Mutating a minibinder against molybdenum cofactor biosynthesis protein B

The target is bacterial molybdenum cofactor biosynthesis protein B.

Target sequence: MIKTAILTVSDTCSQGDRQDVSGRTIVEMLPEDEFEICEKKIVPDDLDAIACELRRLSDEAGVDVVLTTGGTGLGPRDITPEATASVCKRMAPGFGEMMRVEGFRKTRKAILSRGTAGVCGKTLIINLPGSPKAVTESLEIILDVLPHAVKMMLGGGH

Starting binder sequence: GGVSEFIDRLIRRLAKKLDGLGVLYLAAEFIDELDEDLAAFLVEALAKKLTEEEAREYYQEVIYEHDFDTEEEKKQFKEFFQKLIERLNQ

Computed backbone of the complex, before any changes:
């Protein structure tokens, strides 16, 4: 079982003004026989709030994967990729690259996403876009690779 | 086929778990994926969750905030909303 946390980055959701549709979408898409959702959290679009939560999920909660949603565009408060980079010792840029390449096949707007991925301790952190539709498309692209990525990080896979 | 059936099941599951504003955003997000049956399902789900007054208020929020990919999608969402209003008045 892959221990998974979902971190929604959204000012409006964190204030209770709107239901977290994108976070719920991730829950509904993850195969229950492979992924254990340990935590689902909402933070505002704030660098320190995001970074602090990412470190806690890695160091204290000890999850294998954090899937973030939101804060990956060009808006003035969009900061999730920078917060991700601030906590990761190693970046895994292939995830963002593949999501943009395959996403571009559906919409040219894919080039506006700044989502990335990296490794914090033994935790893989992957930025998904903020909208439910974009989350669906992005997660479909990478979902089947996640079990192997986690296995590699644990030193398995002879 | 299989991709649209996956999206159909996902949307139906989400609609059961979201509040009325959430379902209305869901319809806007996936407007290009809504065939007649799925649209009717979402109209019924919304009619069970919202009064006409709430639906009109939430529509104004969604139409203002949501970034539609095309004007045609925006038009399709307006048509979807009109069906909801007609249903709420039955």

All structures and effects described here are unverified predictions from a structural model, not measurements.

What does L18P do in the loop after the binder's first helix, where L18 rests against the target's Q19, V21 and R24?

Prediction: The mutation is predicted to be strongly deleterious, and the binder can no longer be placed reliably on the target. Proline restricts the backbone and has no amide hydrogen to donate, so it may distort this loop.

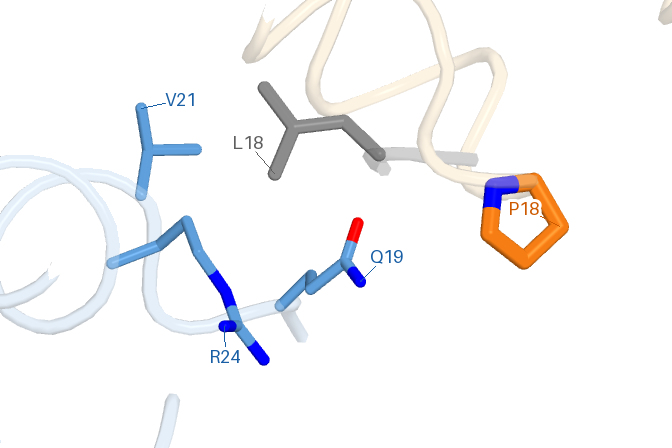
L18P laid onto the parent's pose near target Q19, V21 and R24, with the old side chain gray, the new one orange and target residues blue. In every panel, a dashed line is a polar contact in that particular model; the discussion ignores those that don't recur across predictions.

What about E57K in the binder's fourth helix, where E57 has no consistent contact with the target?

Prediction: This charge reversal is predicted to be neutral and is not kept. K57 also stays clear of the target, which probably explains the tolerance. Elsewhere, the target's R18 trades its contact with binder Y25 for a salt bridge with binder E65.

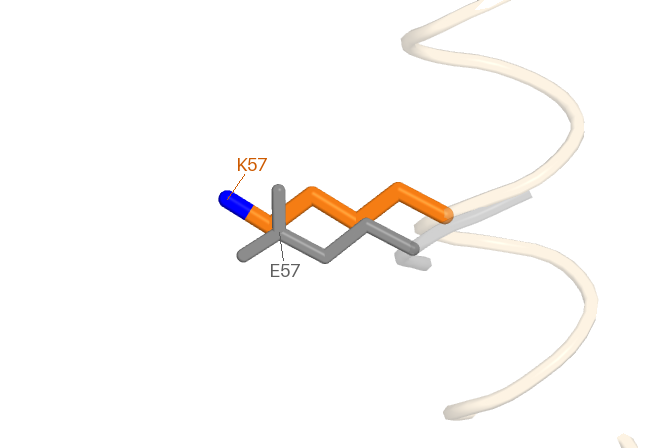
E57K, with no target residue close enough to be drawn.

How does L18N fare, putting a small polar residue in place of the loop leucine that touches target Q19, V21 and R24?

Prediction: A neutral effect is predicted, and the parent sequence stays. Of those target residues, N18 touches only V21. The leucine's broader contact seems dispensable, which suggests that proline's problem lies in the backbone.

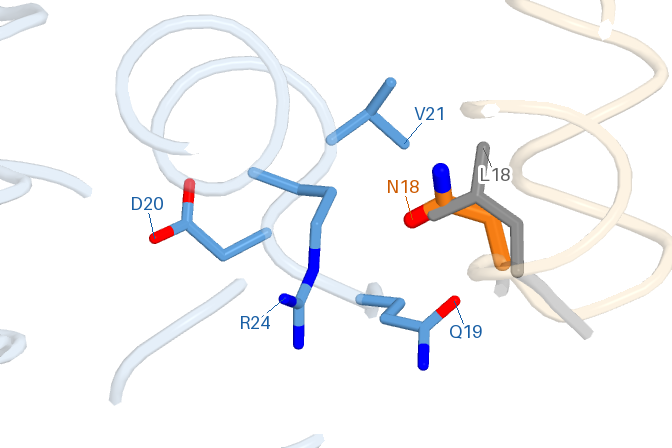
L18N beside target Q19, D20, V21 and R24.

What follows from F30S in the binder's second helix, where the F30 ring lies against the target's P132 and K133?

Prediction: The change is predicted to be strongly deleterious, leaving no dependable model of the complex. Serine is probably too small and polar to replace a ring that covers the proline and the hydrocarbon part of the lysine.

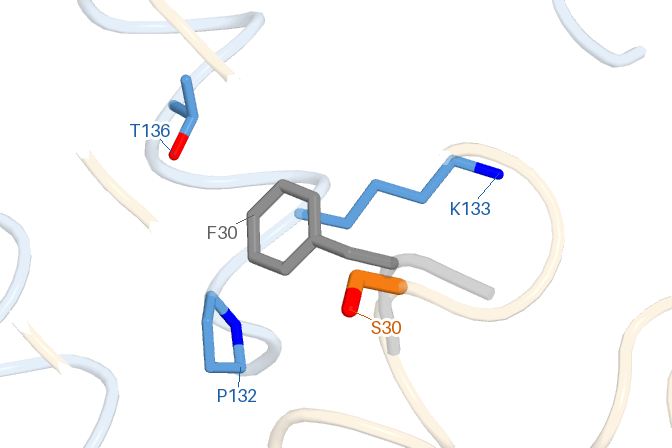
F30S with target P132, K133 and T136.

What is the effect of I7Q in the binder's first helix, where I7 only grazes the target's T136 and E140?

Prediction: This mutation is predicted to be beneficial and joins the parent sequence. Q7 settles against T136 and forms a hydrogen bond with E140, likely because its longer side chain brings an amide within reach of the carboxylate. Binder E29 also gains a hydrogen bond to target S131, and binder E33 a salt bridge to target K133, so the benefit may be spread over the interface.

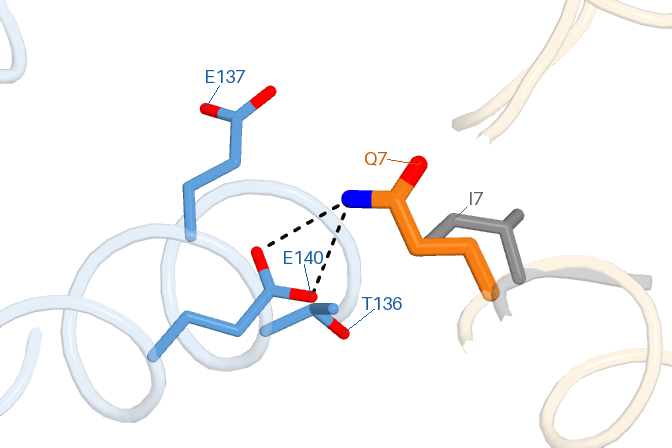
I7Q near target T136, E137 and E140.

How does the design respond to R13K, given that R13 in the binder's first helix forms a salt bridge with target E28 and a hydrogen bond to its backbone?

Prediction: The swap is predicted to be neutral, so R13 remains. K13 loses the backbone hydrogen bond but lies along E28 and preserves the salt bridge. Either positive side chain appears to serve here.

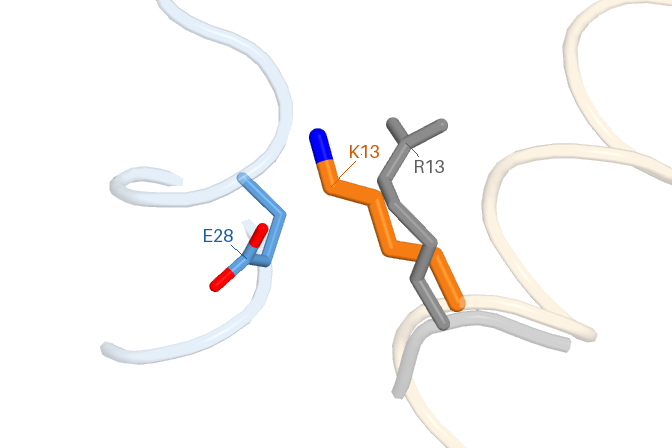
R13K next to target E28.

What happens with E29K in the binder's second helix? E29 touches the target's P132 and K133, and hydrogen bonds to S131 and the K133 backbone.

Prediction: A strongly deleterious effect is predicted, with no trustworthy placement of the binder. These target residues lie at the start of a helix, where free backbone amides tend to favor negative charge. A lysine would plausibly be repelled both there and by K133 itself.

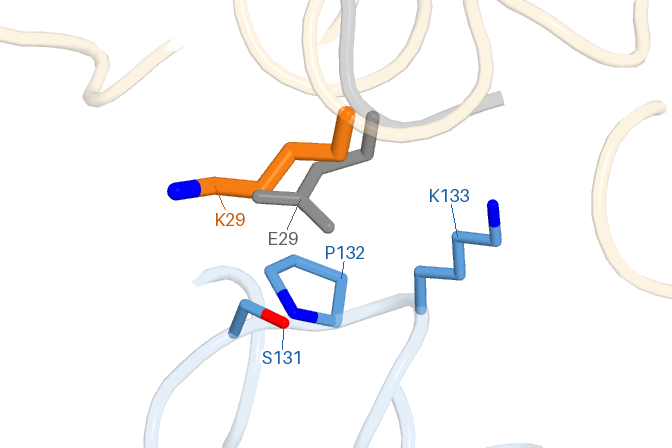
E29K with target S131, P132 and K133.

What does Q7Y do, replacing the binder glutamine that touches target T136 and hydrogen bonds to E140?

Prediction: Tyrosine is predicted to be deleterious, and Q7 stays. Y7 contacts both target residues and still hydrogen bonds to E140, so that bond alone is not enough. The bulky ring may shift the binder, since the salt bridge between binder E33 and target K133 disappears.

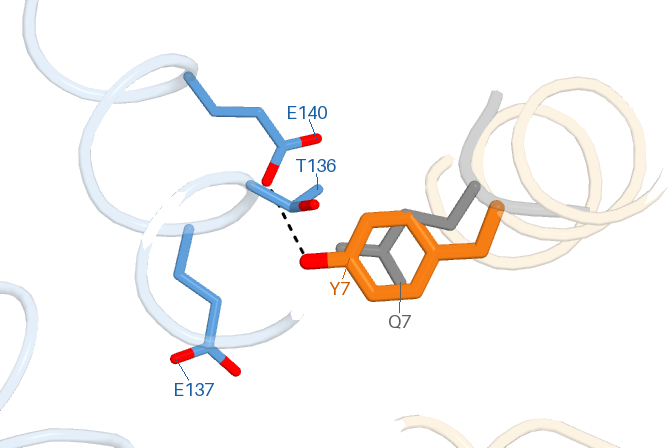
Q7Y near target T136, E137 and E140.

How does E29W fare, placing a large ring where the binder's glutamate touches target P132 and K133 and hydrogen bonds to S131 and the K133 backbone?

Prediction: The trial is predicted to be deleterious and is set aside. W29 leans on S131 and P132 but makes no hydrogen bond to the target and loses touch with K133. Binder D67 also loses its salt bridge to target K109. Tryptophan may simply be too large for this spot.

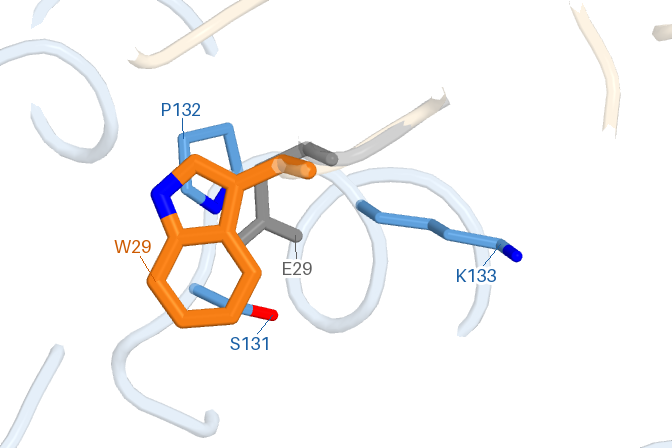
W29 in place of E29, beside target S131, P132 and K133.

What about F30L, which puts a branched hydrophobic side chain in place of the binder ring resting on target K133?

Prediction: Leucine is predicted to be strongly deleterious, so F30 is retained. L30 still touches K133, but the neighboring binder residue E29 loses its contact and backbone hydrogen bond with that lysine. Taken with the serine result, this suggests that position 30 needs a broad aromatic surface and that hydrophobicity alone is insufficient.

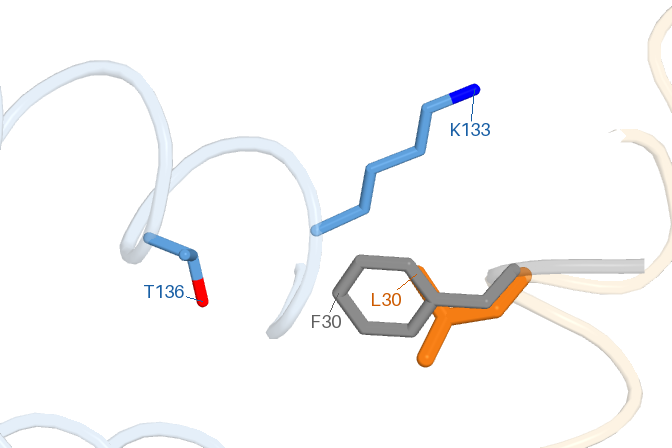
F30L with target K133 and T136.

What comes of E29V, which removes the binder carboxylate that hydrogen bonds to target S131 and the K133 backbone, next to P132?

Prediction: This mutation is predicted to be neutral and is not carried forward. V29 lacks the hydrogen bonds but fits against P132 and K133, while binder Y25 shifts its packing from target R18 to V21 and P132. Negative charge is apparently not essential at position 29, perhaps because a compact side chain and new packing nearby make up for it.

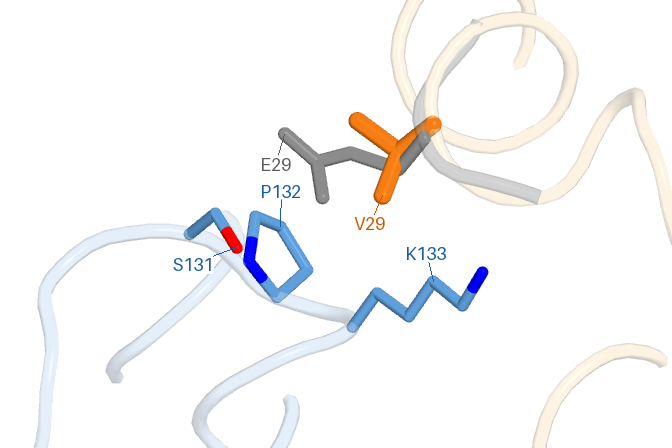
E29V beside target S131, P132 and K133.

What does E29D do, shortening the binder's acidic side chain that meets target S131, P132 and K133?

Prediction: Aspartate is predicted to be beneficial and enters the parent sequence, even though the salt bridge from binder D67 to target K109 is lost. D29 makes the same contacts as the glutamate, including its hydrogen bonds, so the contacts do not explain the gain. A shorter, less flexible side chain may hold the charge more firmly at the start of the target helix.

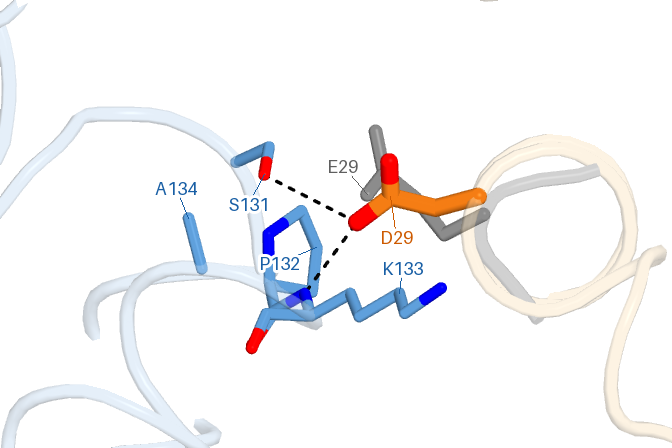
E29D with target S131, P132, K133 and A134.

With D29 in place, what is the effect of Q7I, restoring the binder's original residue where Q7 touches target T136 and hydrogen bonds to E140?

Prediction: The reversion is predicted to be deleterious, and the parent sequence keeps Q7. I7 makes only glancing contact with T136 and E140, and binder D29 loses its hydrogen bond to target S131. New contacts from binder D67 and F68 to target K109 do not compensate. Glutamine's advantage thus holds in a second background, probably thanks to its slim, polar side chain.

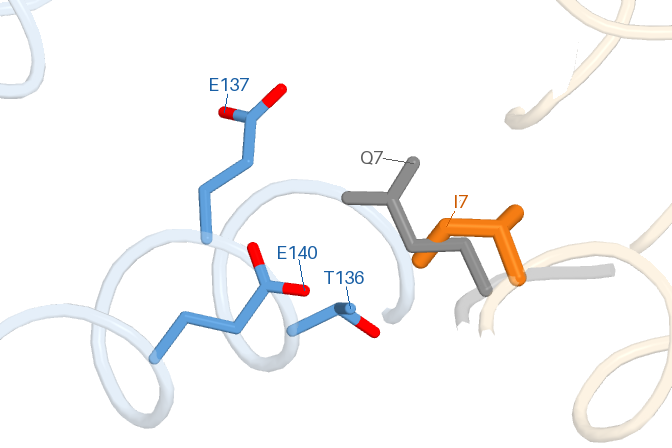
Q7I near target T136, E137 and E140.

How does F30W fare, enlarging the binder ring that lies against target P132 and K133?

Prediction: The mutation is predicted to be beneficial and becomes part of the parent sequence. W30 keeps the contact with K133 and reaches T136 instead of P132. Binder Q7 loses contact with T136, binder F6 with E140, and binder D29 its hydrogen bond to S131. The wider aromatic face likely covers the target helix well enough to outweigh these losses, in keeping with the poor results for smaller residues.

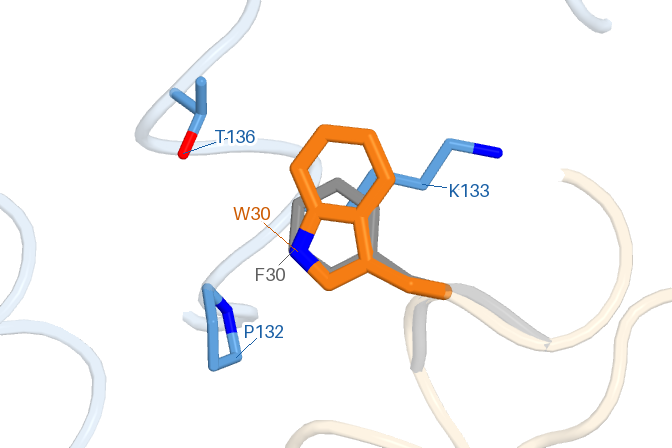
F30W with target P132, K133 and T136.

What happens with D8N in the binder's first helix, where D8 makes no lasting contact with the target?

Prediction: Removing this charge is predicted to be neutral, and D8 stays. N8 does not engage the target either. The hydrogen bond between binder D29 and target S131 returns without a clear benefit, suggesting that it counts for little.

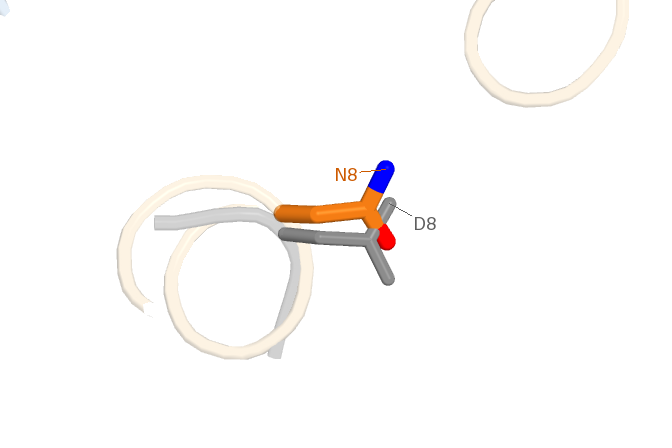
D8N, with no target residue near enough to show.

What does L14H do in the binder's first helix, where L14 nestles against the target's R24, T25 and E28?

Prediction: Histidine is predicted to be strongly deleterious and is discarded. H14 touches V21, R24 and T25 and hydrogen bonds to T25, but loses E28. Binder R13 and K17 also give up some of their contact with target E28. A polar ring probably fits poorly against the nonpolar parts of these side chains, and the new hydrogen bond does not offset that.

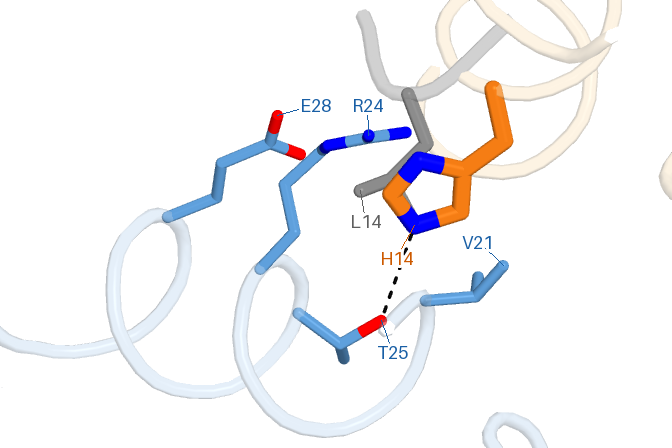
L14H among target V21, R24, T25 and E28.

What about G22M in the binder's second helix, where G22 just brushes the target's Q19 and V21?

Prediction: A strongly deleterious effect is predicted, so G22 remains. M22 presses against Q19 and V21, while binder L18 loses contact with Q19 and R24. L18N sheds those same contacts harmlessly, so their loss is unlikely to be the whole cause. More likely, glycine permits a close approach that methionine obstructs.

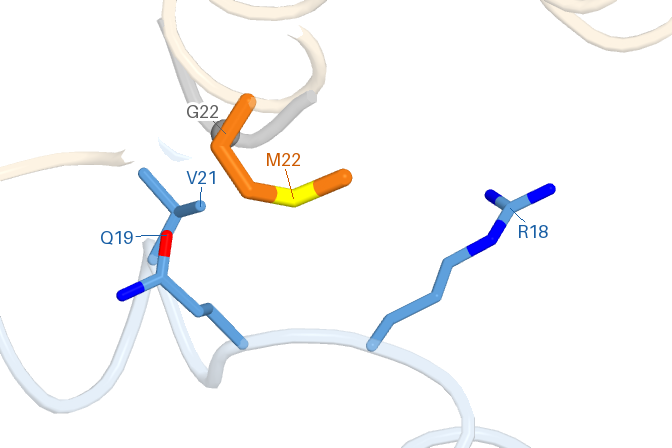
G22M beside target R18, Q19 and V21.

How does K17S fare? K17, in the binder's first helix, lies against target E28 and forms a salt bridge with it, while sitting close to the like-charged R24.

Prediction: The trial is predicted to be neutral, leaving the parent sequence unchanged. S17 only skims target Q19 and R24. Losing the attraction to E28 may be balanced by relief from the repulsion with R24.

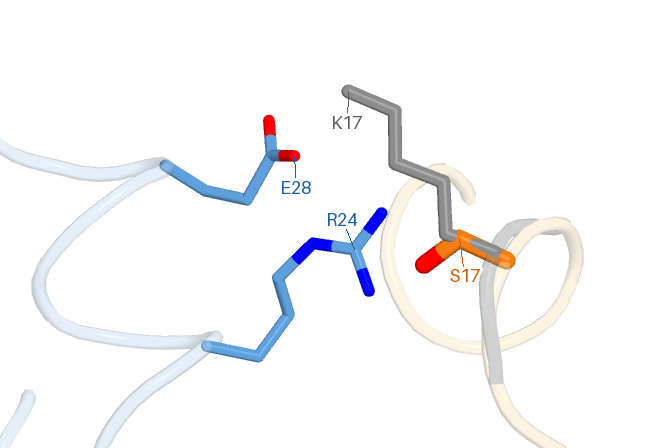
K17S near target R24 and E28.

The best design overall carries I7Q, E29D and F30W. It is predicted to be a large improvement on the starting binder, and its interface is modelled with confidence.

Final binder sequence: GGVSEFQDRLIRRLAKKLDGLGVLYLAADWIDELDEDLAAFLVEALAKKLTEEEAREYYQEVIYEHDFDTEEEKKQFKEFFQKLIERLNQ

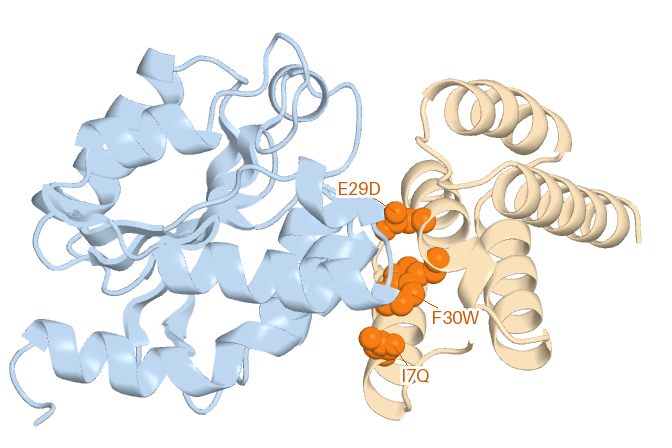
The final complex, with the target pale blue, the binder pale orange and side chains that differ from the start as orange spheres.

What does this target want from a binder?

Along the target helix bearing P132, K133, T136 and E140, the predictions favor a large aromatic residue at binder position 30, with tryptophan best and leucine and serine far behind. Position 29 does best with aspartate, tolerates glutamate or valine, and should avoid tryptophan and especially lysine. At position 7, glutamine reaching target E140 is preferred over isoleucine or tyrosine. In the final model, binder D32 and E33 also pair with target K133, and binder D69 with target K109, though these are untested by mutation.

Along the target's V21 to M29 stretch, the predictions favor keeping leucine at binder position 14, flanked by the untested hydrophobic contacts of binder F6 and L10, with arginine or lysine at position 13 facing target E28. Binder positions 8, 17 and 57 accept the substitutions tried, and position 18 accepts asparagine. The changes to avoid on this side are proline at 18, histidine at 14 and a bulky side chain such as methionine in place of G22.